# Mutating a nanobody against a YokE-like PH domain

A glutamate on a β-strand is the landmark of this site on the target, a YokE-like PH domain-containing protein. Around it lie hydrophobic side chains, charged loops and part of a helix. The binder is a nanobody, numbered sequentially along its chain. All structures and binding outcomes here are computed predictions, not measurements.

Target sequence: MNPILTAAKQLLHKEEKILSTLKCSLTGYTITHKVPYPGMLLATNQRLLFFSQYKNTFIAEFDYEKILSIETKRRIFDKKIIFYYEDEYITLGYITSSNVEAFIDLLQRNSKTSTGL

Starting nanobody: QVQLQESGGGLVQAGGSLRLSCAASGTIFSIIFAGWYRQAPGKERELVAGILRSGSTLYADSVKGRFTISRDNAKNTVYLQMNSLKPEDTAVYYCAVSRRSWFSDLGNADYWGQGTQVTVSS

Co-folded model of the target and the binder:
């Protein structure tokens, strides 16, 4: 069992199920002060959770209903997912998981967003 | 704009229990994260327990099974029930809250309490 995934499961509610995971780094202006936090993003049947233990414990919880837009940017060797949450952009970079497209589809289905906004 | 008032600290013998309370007042927006931190003399401040608005909890390994964090949203109050106390739990305990759905260790919470002393004698 991935140690980060094991630690993150303690945050789950009794009937909460993990639908997909993404190994990535999370960056946000106010949420991380522009510092990338490497960790695990968990899409559950209830919410989007990010959990990191790189230098310290960092937890971010995102309500699907408050995700206002989702964009993807592709570079030669890098994919980024950028979503607008409340009043700031959250960037997912350094994605090492192979399920990126399926994860984006799931995130779009669970949020109020359409591609391209 | 938010003021936090801790209470419930004090002196207790090893094996005993204490219940800390943290009441939030002032201009309160939605409190998403609440937590208890502690700092012993000569040591860095550490997260003891955290609770999100969703009810999810996180505990330091050293307190798992002994401490329970809870919140009463109607009273804007966060609690830490501390059972089976050990001398190593002696510290100043700080309540902290954030308006955002995230936390990290020291320095990232929006508002902090003044601290309450917990002393566990053997």
């Amino acid at each position: 069992m991935n140690p980060i995934l094991t630690a993150a499961k303690q945050l789950l509610h009794k009937e909460e199920k993990i639908l997909s995971t993404l190994k990535c780094s999370l960056t946000g202006y106010t949420i991380t002060h522009k510092v990338p936090y490497p960790g695990m993003l968990l899409a559950t049947n209830q919410r989007l959770l990010f959990f990191s233990q790189y230098k310290n414990t960092f937890i971010a919880e995102f309500d699907y209903e408050k995700i206002l837009s989702i964009e993807t940017k592709r570079r030669i060797f890098d994919k980024k997912i950028i979503f607008y949450y409340e009043d700031e952009y959250i960037t997912l970079g350094y994605i090492t998981s192979s399920n990126v497209e399926a994860f984006i589809d799931l995130l779009q289905r669970n949020s109020k967003t359409s591609t391209g906004l | 704009q938010v003021q936090l008032q801790e209470s419930g600290g004090g002196l207790v013998q090893a094996g005993g229990s204490l219940r800390l309370s943290c009441a939030a007042s002032g201009t309160i927006f939605s409190i998403i994260f609440a937590g208890w931190y502690r700092q012993a003399p000569g040591k860095e401040r550490e997260l003891v327990a955290g609770i999100l608005r969703s009810g999810s909890t996180l505990y330091a390994d050293s307190v798992k099974g002994r401490f329970t964090i809870s919140r009463d949203n109607a009273k804007n109050t966060v609690y830490l029930q501390m059972n089976s106390l050990k001398p190593e739990d002696t510290a100043v305990y700080y309540c902290a809250v954030s308006r955002r759905s995230w936390f990290s260790d020291l320095g990232n919470a929006d508002y902090w309490g003044q601290g309450t002393q917990v002393t566990v004698s053997s």

In the starting model, the nanobody's CDR2 faces target Gln10, Leu11, His13, Arg47 and that glutamate, Glu61. CDR3 pairs its backbone with the target strand at Ile59 and Glu61. Each variant is made from, and compared with, the best design so far, which I'll call the baseline.

## 1. Leu58Pro

Binder Leu58, in CDR2, rests against Gln10 on the target helix. The proline variant is predicted to underperform the baseline badly, and it has no reliable docked position. Proline lacks a backbone NH and restricts the chain, so it probably distorts this end of CDR2.

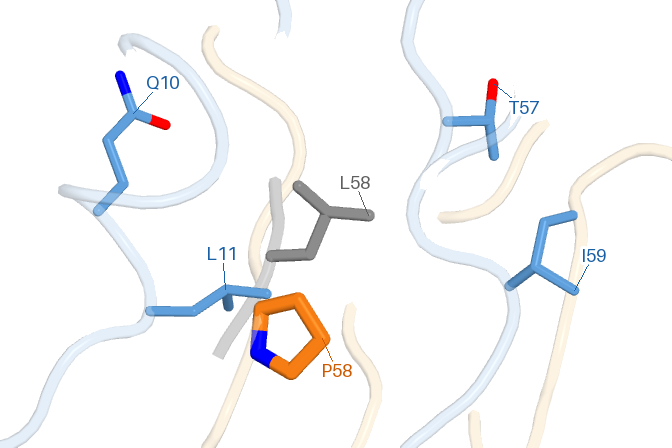
Leu58Pro beside target Gln10, Leu11, Thr57 and Ile59, with the old side chain gray, the new one orange and target residues blue. Each close-up shows one of several predicted models, with close polar atoms joined by dashes; only those that persist from model to model count as bonds in the text.

## 2. Ser56Phe

Binder Ser56 nestles against target Leu11 and hydrogen-bonds to its backbone, as well as to His13 and Arg47. Once it becomes phenylalanine, the expected grip is far looser. No convincing complex forms, likely because the ring is too big for the spot and cannot replace the hydroxyl's bonds.

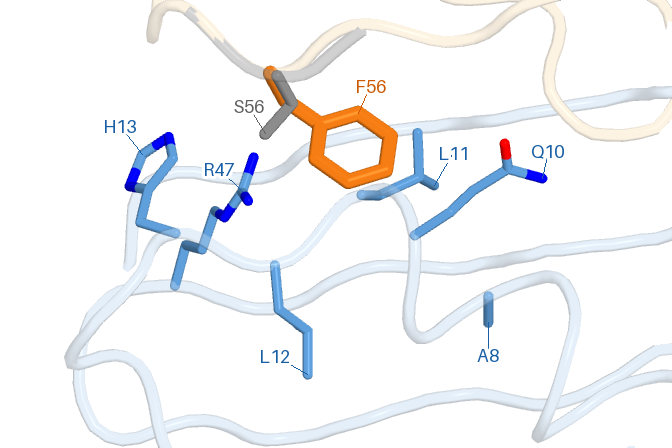
Ser56Phe overlaid on the earlier design's pose, near target Leu11, His13 and Arg47.

## 3. Leu52Gln

Binder Leu52, also in CDR2, leans on target Glu61. The glutamine variant is a drop, predicted to bind much worse. Its placement is uncertain, but with target Leu49 and Ile59 nearby, I suspect an amide is too polar for this position.

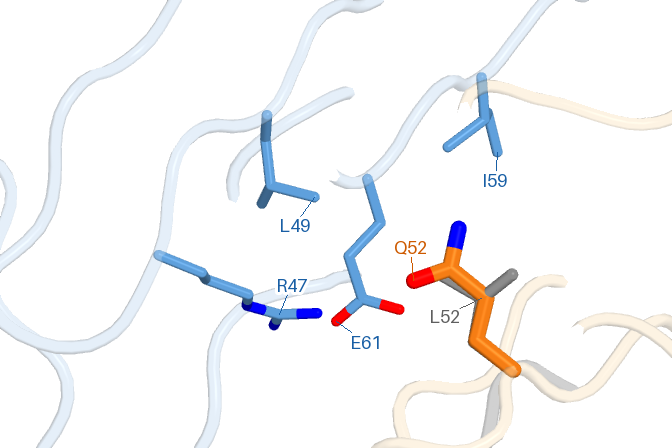
Leu52Gln superimposed on the earlier pose, with target Arg47, Leu49, Ile59 and Glu61.

## 4. Ser54Asp

Binder Ser54 hydrogen-bonds to target Arg47 and Glu61, while its backbone bonds to His13. Aspartate is predicted to fall far short of the baseline, and the model cannot settle on a binding mode. A negative charge might suit Arg47, but it would also sit beside Glu61. A hydroxyl, being both donor and acceptor, can serve either neighbor.

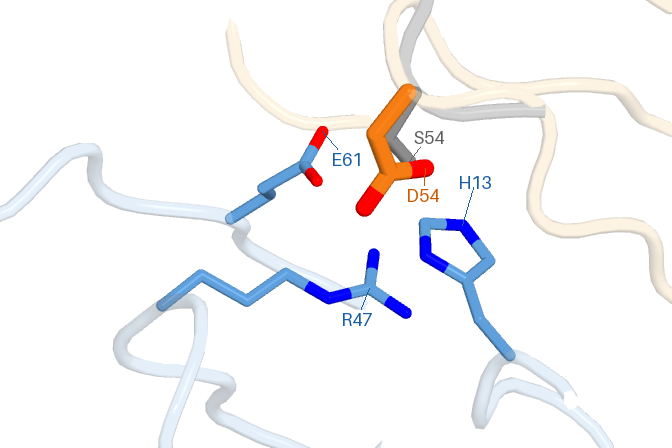
Ser54Asp laid over the earlier pose, among target His13, Arg47 and Glu61.

## 5. Ser101Ile

Binder Ser101, in CDR3, makes a main-chain hydrogen bond with target Glu61. With isoleucine here, the modelled hold is much weaker and no dependable pose emerges. Backbone bonding doesn't require serine, so the trouble may be the added branched bulk, the lost hydroxyl, or both.

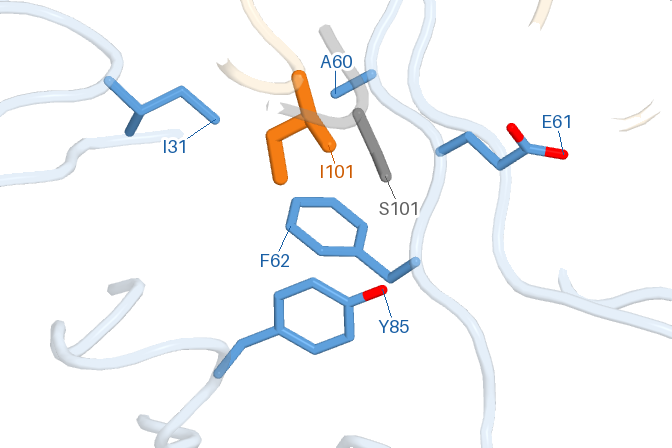
Ser101Ile with target Ile31, Ala60, Glu61, Phe62 and Tyr85.

## 6. Asn108Gly

Binder Asn108, further along CDR3, has no consistent contact with the target. This variant is no gain, no loss, with predicted binding about the same. Glycine makes no lasting contact either, so the side chain seems to matter little. The baseline keeps asparagine.

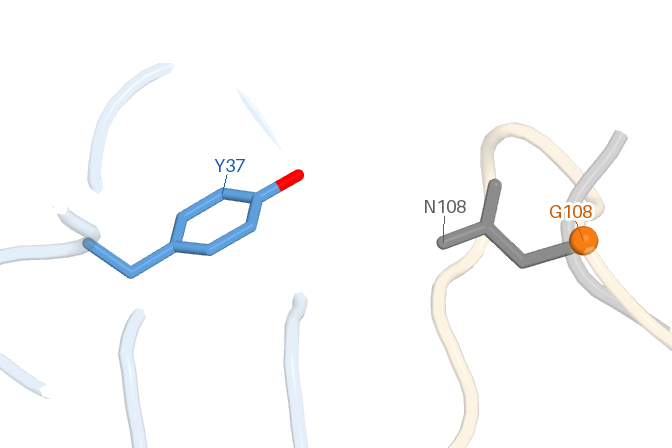
Asn108Gly with target Tyr37.

## 7. Leu58Ile

This mutation swaps binder Leu58, which lies against target Gln10, for its isomer. The variant is predicted to outperform the baseline and is carried forward.

Ile58 still meets Gln10, and binder Phe103 gains contact with target Ala60. Isoleucine favors extended backbone conformations, so it may support CDR2 where proline would disrupt it. The local contacts alone don't explain the gain.

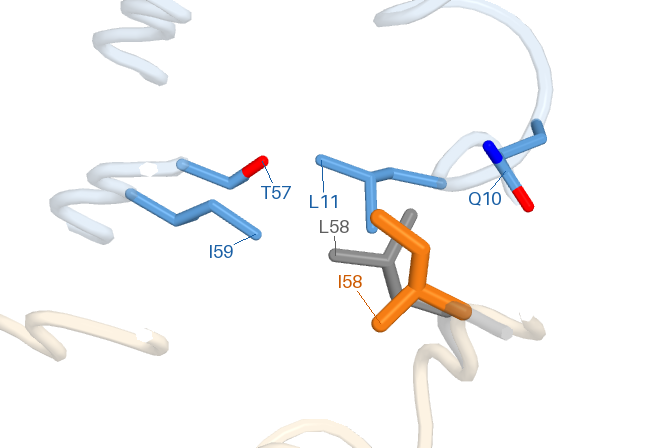
Leu58Ile near target Gln10, Leu11, Thr57 and Ile59.

## 8. Thr57Ser

Binder Thr57, in CDR2, only grazes target Gln10 and Leu11. Once it is trimmed to serine, the nanobody is expected to grip more loosely. Serine grazes the same residues, but binder Phe103 loses target Ala60. Threonine's branching may help hold the nanobody's own shape.

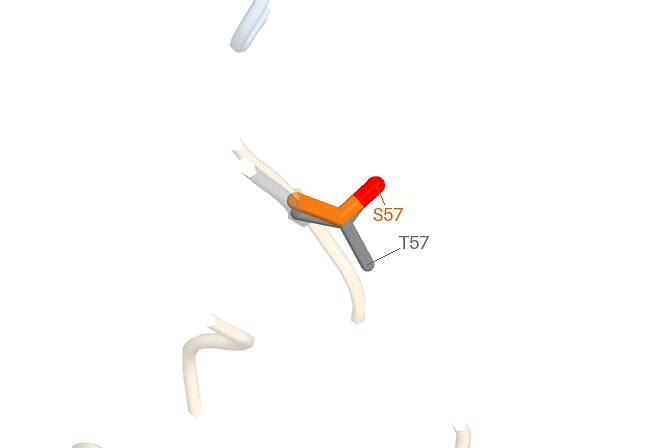
Thr57Ser, with no target residue close enough to draw.

## 9. Asp105Tyr

Binder Asp105, in CDR3, brushes target Tyr37, Asn56, Thr57 and Phe58. The tyrosine variant is rejected, with far worse predicted binding and no trustworthy docking. Light contact need not mean spare room: the ring may crowd the target, or the loop may depend on the carboxylate.

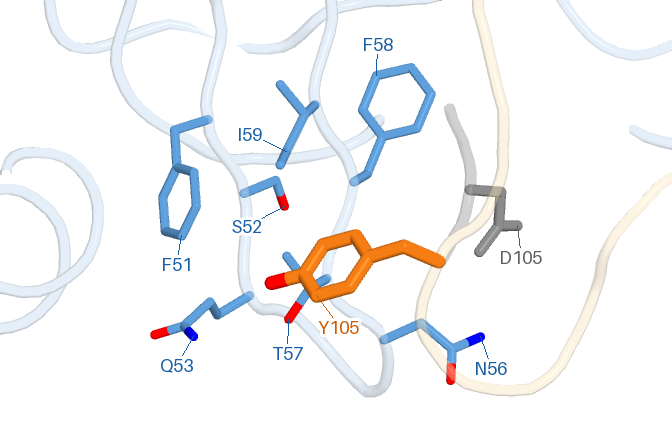
Asp105Tyr placed on the earlier pose, near target Gln53, Asn56, Thr57 and Phe58.

## 10. Tyr59Glu

Binder Tyr59, just past the CDR2 loop, makes glancing contact with target Gln10. Glutamate is predicted to underperform the baseline. It finds no stable partner, although binder Lys64 picks up a hydrogen bond to Gln10.

The larger change is in CDR3. In the current baseline, binder Trp102 holds the backbone bond to target Glu61 and touches Phe62. Here Ser101 takes over both roles, recalling the starting pairing, and binder Leu52 loses target Ile59. That slip by one residue may be the cost, though its link to the mutation is unclear.

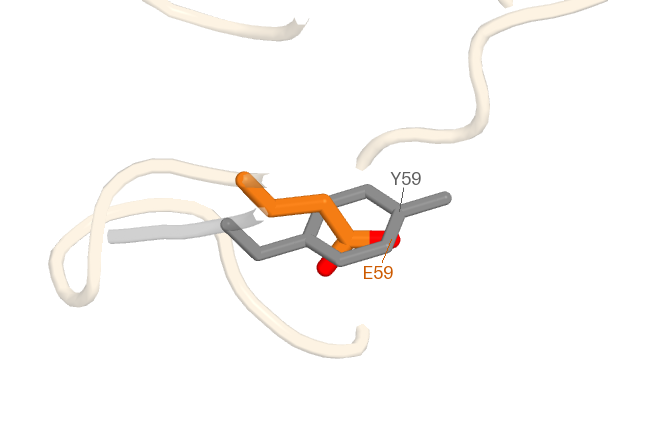
Tyr59Glu, with no target residue near enough to show.

## 11. Arg53Leu

Binder Arg53, in CDR2, forms a salt bridge with target Asp63. With leucine in its place, the computed grip is far weaker, and the complex has no well-defined arrangement. The likely reason is that a greasy side chain offers nothing to an acidic partner.

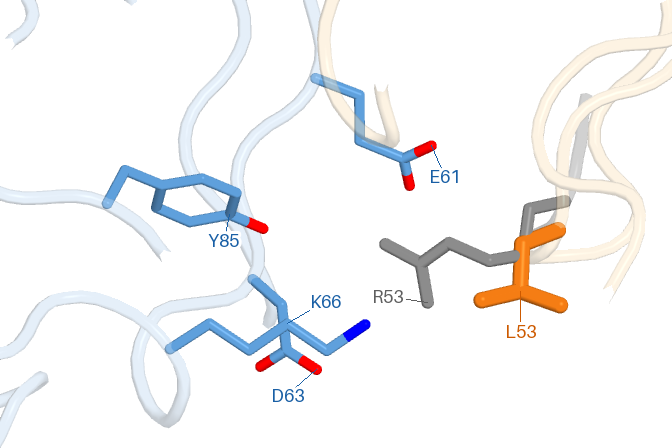
Arg53Leu with target Glu61, Asp63, Lys66 and Tyr85.

## 12. Ser54Arg

Binder Ser54 is the hydroxyl linking target Arg47 and Glu61, with a backbone bond to His13. The arginine variant is a drop, expected to bind worse.

Arg54 keeps the His13 bond and reaches target Asp63 and Glu65 for salt bridges, but merely lies against Arg47 and Glu61. The pose shifts, binder Ser101 again displaces Trp102 along the strand, and Leu52 loses target Ile59. The new charge pairs apparently don't repay the loss of serine's compact fit.

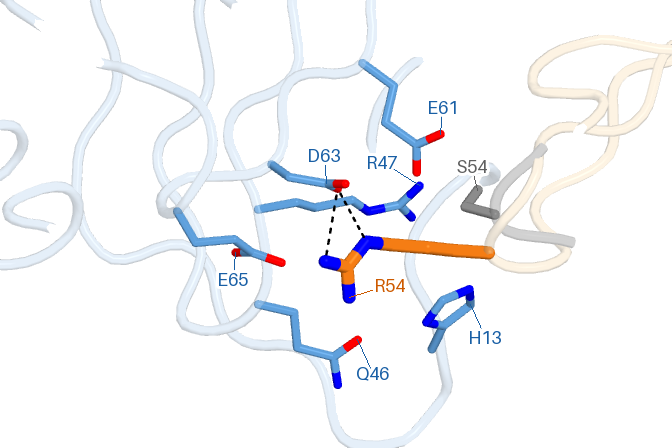
Ser54Arg among target His13, Arg47, Glu61, Asp63 and Glu65.

## 13. Ser104Ala

In the current baseline, binder Ser104 pairs its backbone with target Ile59. The alanine variant is predicted to beat that design and becomes the new baseline.

The backbone bond survives, while binder Phe103 loses its contact with target Ala60, so extra contacts don't account for the gain. Perhaps a methyl group suits the hydrophobic Ile59 better than a hydroxyl does.

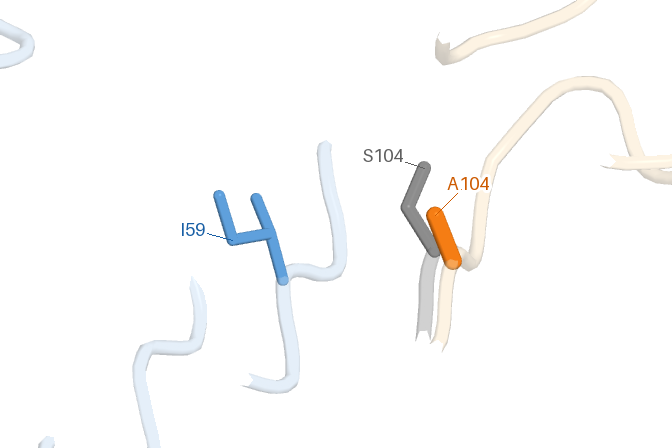
Ser104Ala beside target Ile59.

## 14. Ser101Gly

Binder Ser101 now hydrogen-bonds to target Glu86. Once it becomes glycine, the predicted hold is looser. Gly101 has no persistent contact, and binder Arg100 loses its salt bridge to target Glu88. Binder Tyr59 gains a backbone bond to Gln10 and Phe103 regains Ala60, but these don't compensate. Together with the isoleucine result, this suggests a preference for a small polar side chain.

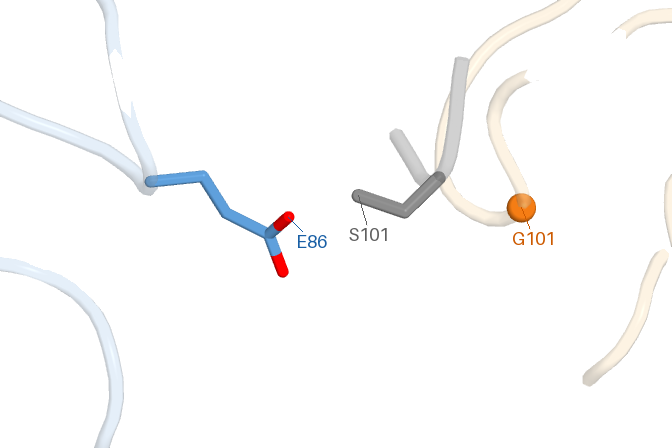
Ser101Gly beside target Glu86.

## 15. Trp102Gly

Binder Trp102 sits against target Ile31, Phe62, Tyr85 and Ile90, with its backbone bonded to Glu61. The glycine variant is discarded, with much worse predicted binding. The backbone bond remains, but all of that side-chain packing goes. Contacts gained by binder Ile58 with Gln10 and Phe103 with Ala60 seem a poor trade for an uncovered hydrophobic patch.

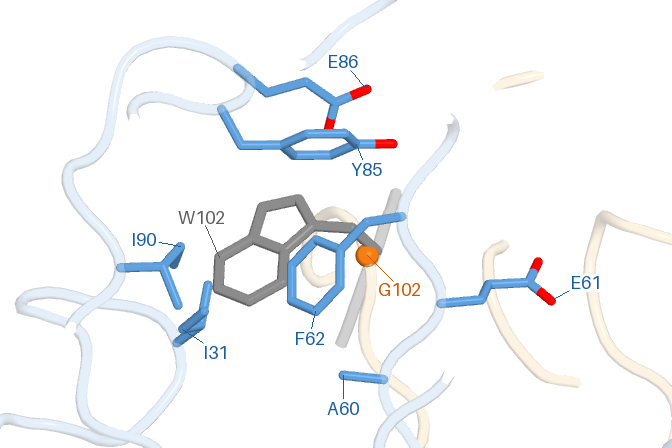
Trp102Gly with target Ile31, Glu61, Phe62, Tyr85 and Ile90.

## 16. Ser54Val

Binder Ser54, bonded to target His13, Arg47 and Glu61, is replaced by a small nonpolar residue. Valine is predicted to trail the baseline by a wide margin.

It only skims those partners, and binder Ser56 also loses its bonds to His13 and Arg47, although Leu52 gains contact with target Leu11. The serines appear to work as a network that neither charged nor nonpolar replacements at position 54 reproduce.

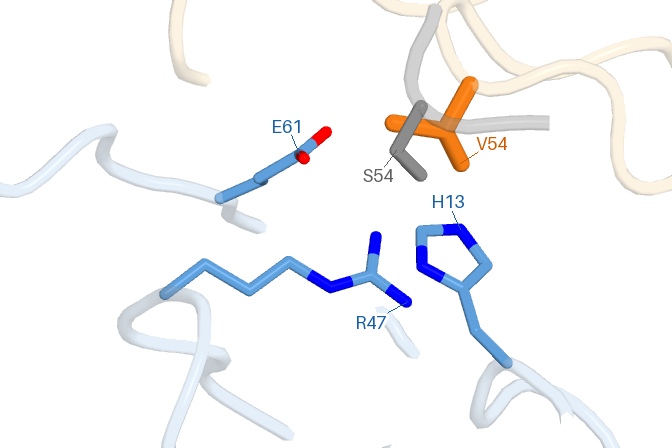
Ser54Val among target His13, Arg47 and Glu61.

## 17. Trp102Pro

Here proline replaces binder Trp102, which covers target Ile31, Phe62, Tyr85 and Ile90. The nanobody is then expected to grip less tightly. Pro102 keeps the backbone bond to Glu61 and touches Phe62 and Tyr85, but misses both isoleucines, and binder Arg100 loses target Glu88. The small ring probably covers too little of the patch.

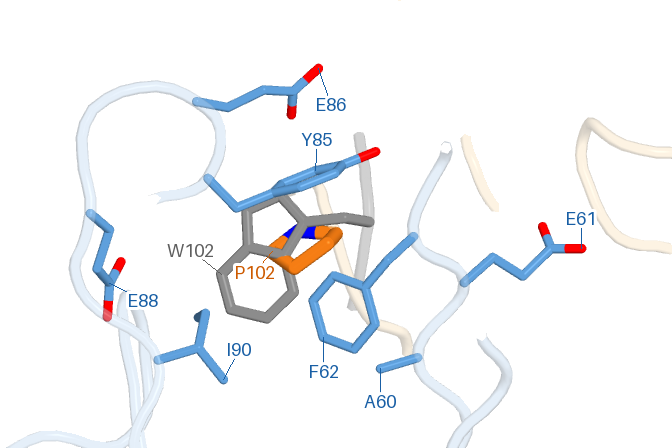
Trp102Pro with target Glu61, Phe62, Tyr85 and Ile90.

## 18. Trp102Met

This mutation puts a flexible hydrophobic chain where binder Trp102 meets the same patch. The variant is a drop, with weaker predicted binding.

Met102 reaches target Ile31, Phe62 and Tyr85 and keeps the Glu61 bond, but misses Ile90. Binder Arg100 again loses Glu88, while Tyr59 gains a bond to Gln10 and Phe103 touches Ala60. Partial coverage seems better than none, as with proline, yet short of what the broad indole provides.

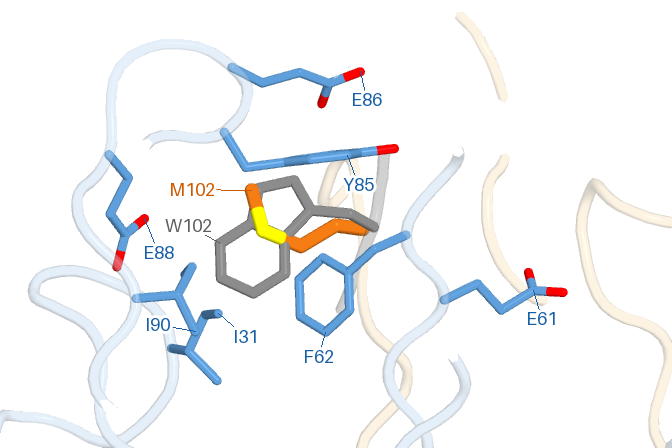
Trp102Met with target Ile31, Phe62, Tyr85 and Ile90.

## 19. Ile32Phe

Binder Ile32, in CDR1, rests on target Glu61. Phenylalanine is predicted to outperform the baseline and is kept.

Phe32 still lies against Glu61, and binder Phe103 regains target Ala60, while the salt bridge from Arg100 to target Glu88 disappears. The ring may fill the space beside the strand more fully, though the contacts don't settle this.

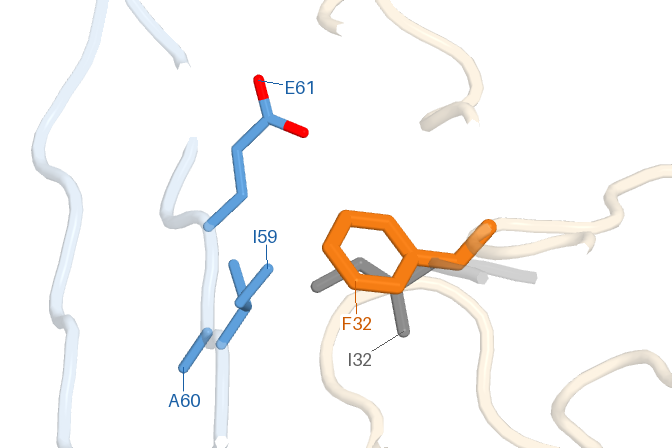
Ile32Phe beside target Ile59, Ala60 and Glu61.

## The resulting design

The best design carries Leu58Ile, Ser104Ala and Ile32Phe. It is predicted to bind far better than the starting nanobody, with a confidently modelled interface.

Final sequence: QVQLQESGGGLVQAGGSLRLSCAASGTIFSIFFAGWYRQAPGKERELVAGILRSGSTIYADSVKGRFTISRDNAKNTVYLQMNSLKPEDTAVYYCAVSRRSWFADLGNADYWGQGTQVTVSS

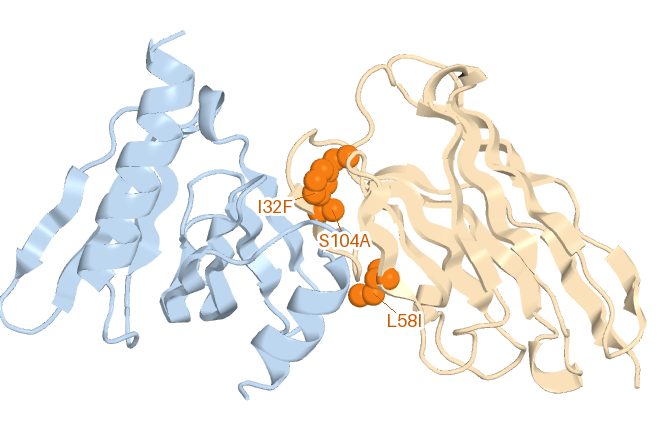
The final complex, with the target pale blue, the binder pale orange and the side chains that differ from the start as orange spheres.

## What this target wants from a binder

The predictions favor a CDR3 that pairs along the target strand, with binder Trp102, Ala104 and Leu106 making backbone bonds to Glu61, Ile59 and Thr57 respectively. Position 102 wants a large aromatic to cover target Ile31, Phe62, Tyr85 and Ile90, and Phe103 adds packing against Ile31, Phe58 and Ala60. Position 104 prefers alanine to serine. Around this core, keep a small polar residue at 101 and aspartate at 105, which bonds to target Asn56 in the final model. Binder Arg100 there reaches target Thr30 and Asp87.

In CDR2, the models favor serines at 54 and 56 for the polar cluster around target His13 and Arg47, and a positive charge at 53 near Asp63. Hydrophobic residues suit the flanks: Leu52 against target Ile59, isoleucine at 58, and CDR1's Phe32 against Glu61.

Avoid bulk or charge in place of the CDR2 serines, a smaller residue at 102, proline at 58, and changes that let CDR3 slip along the strand. Even lightly engaged residues, such as binder Thr57, Tyr59 and Asp105, cost predicted binding when replaced as they were here.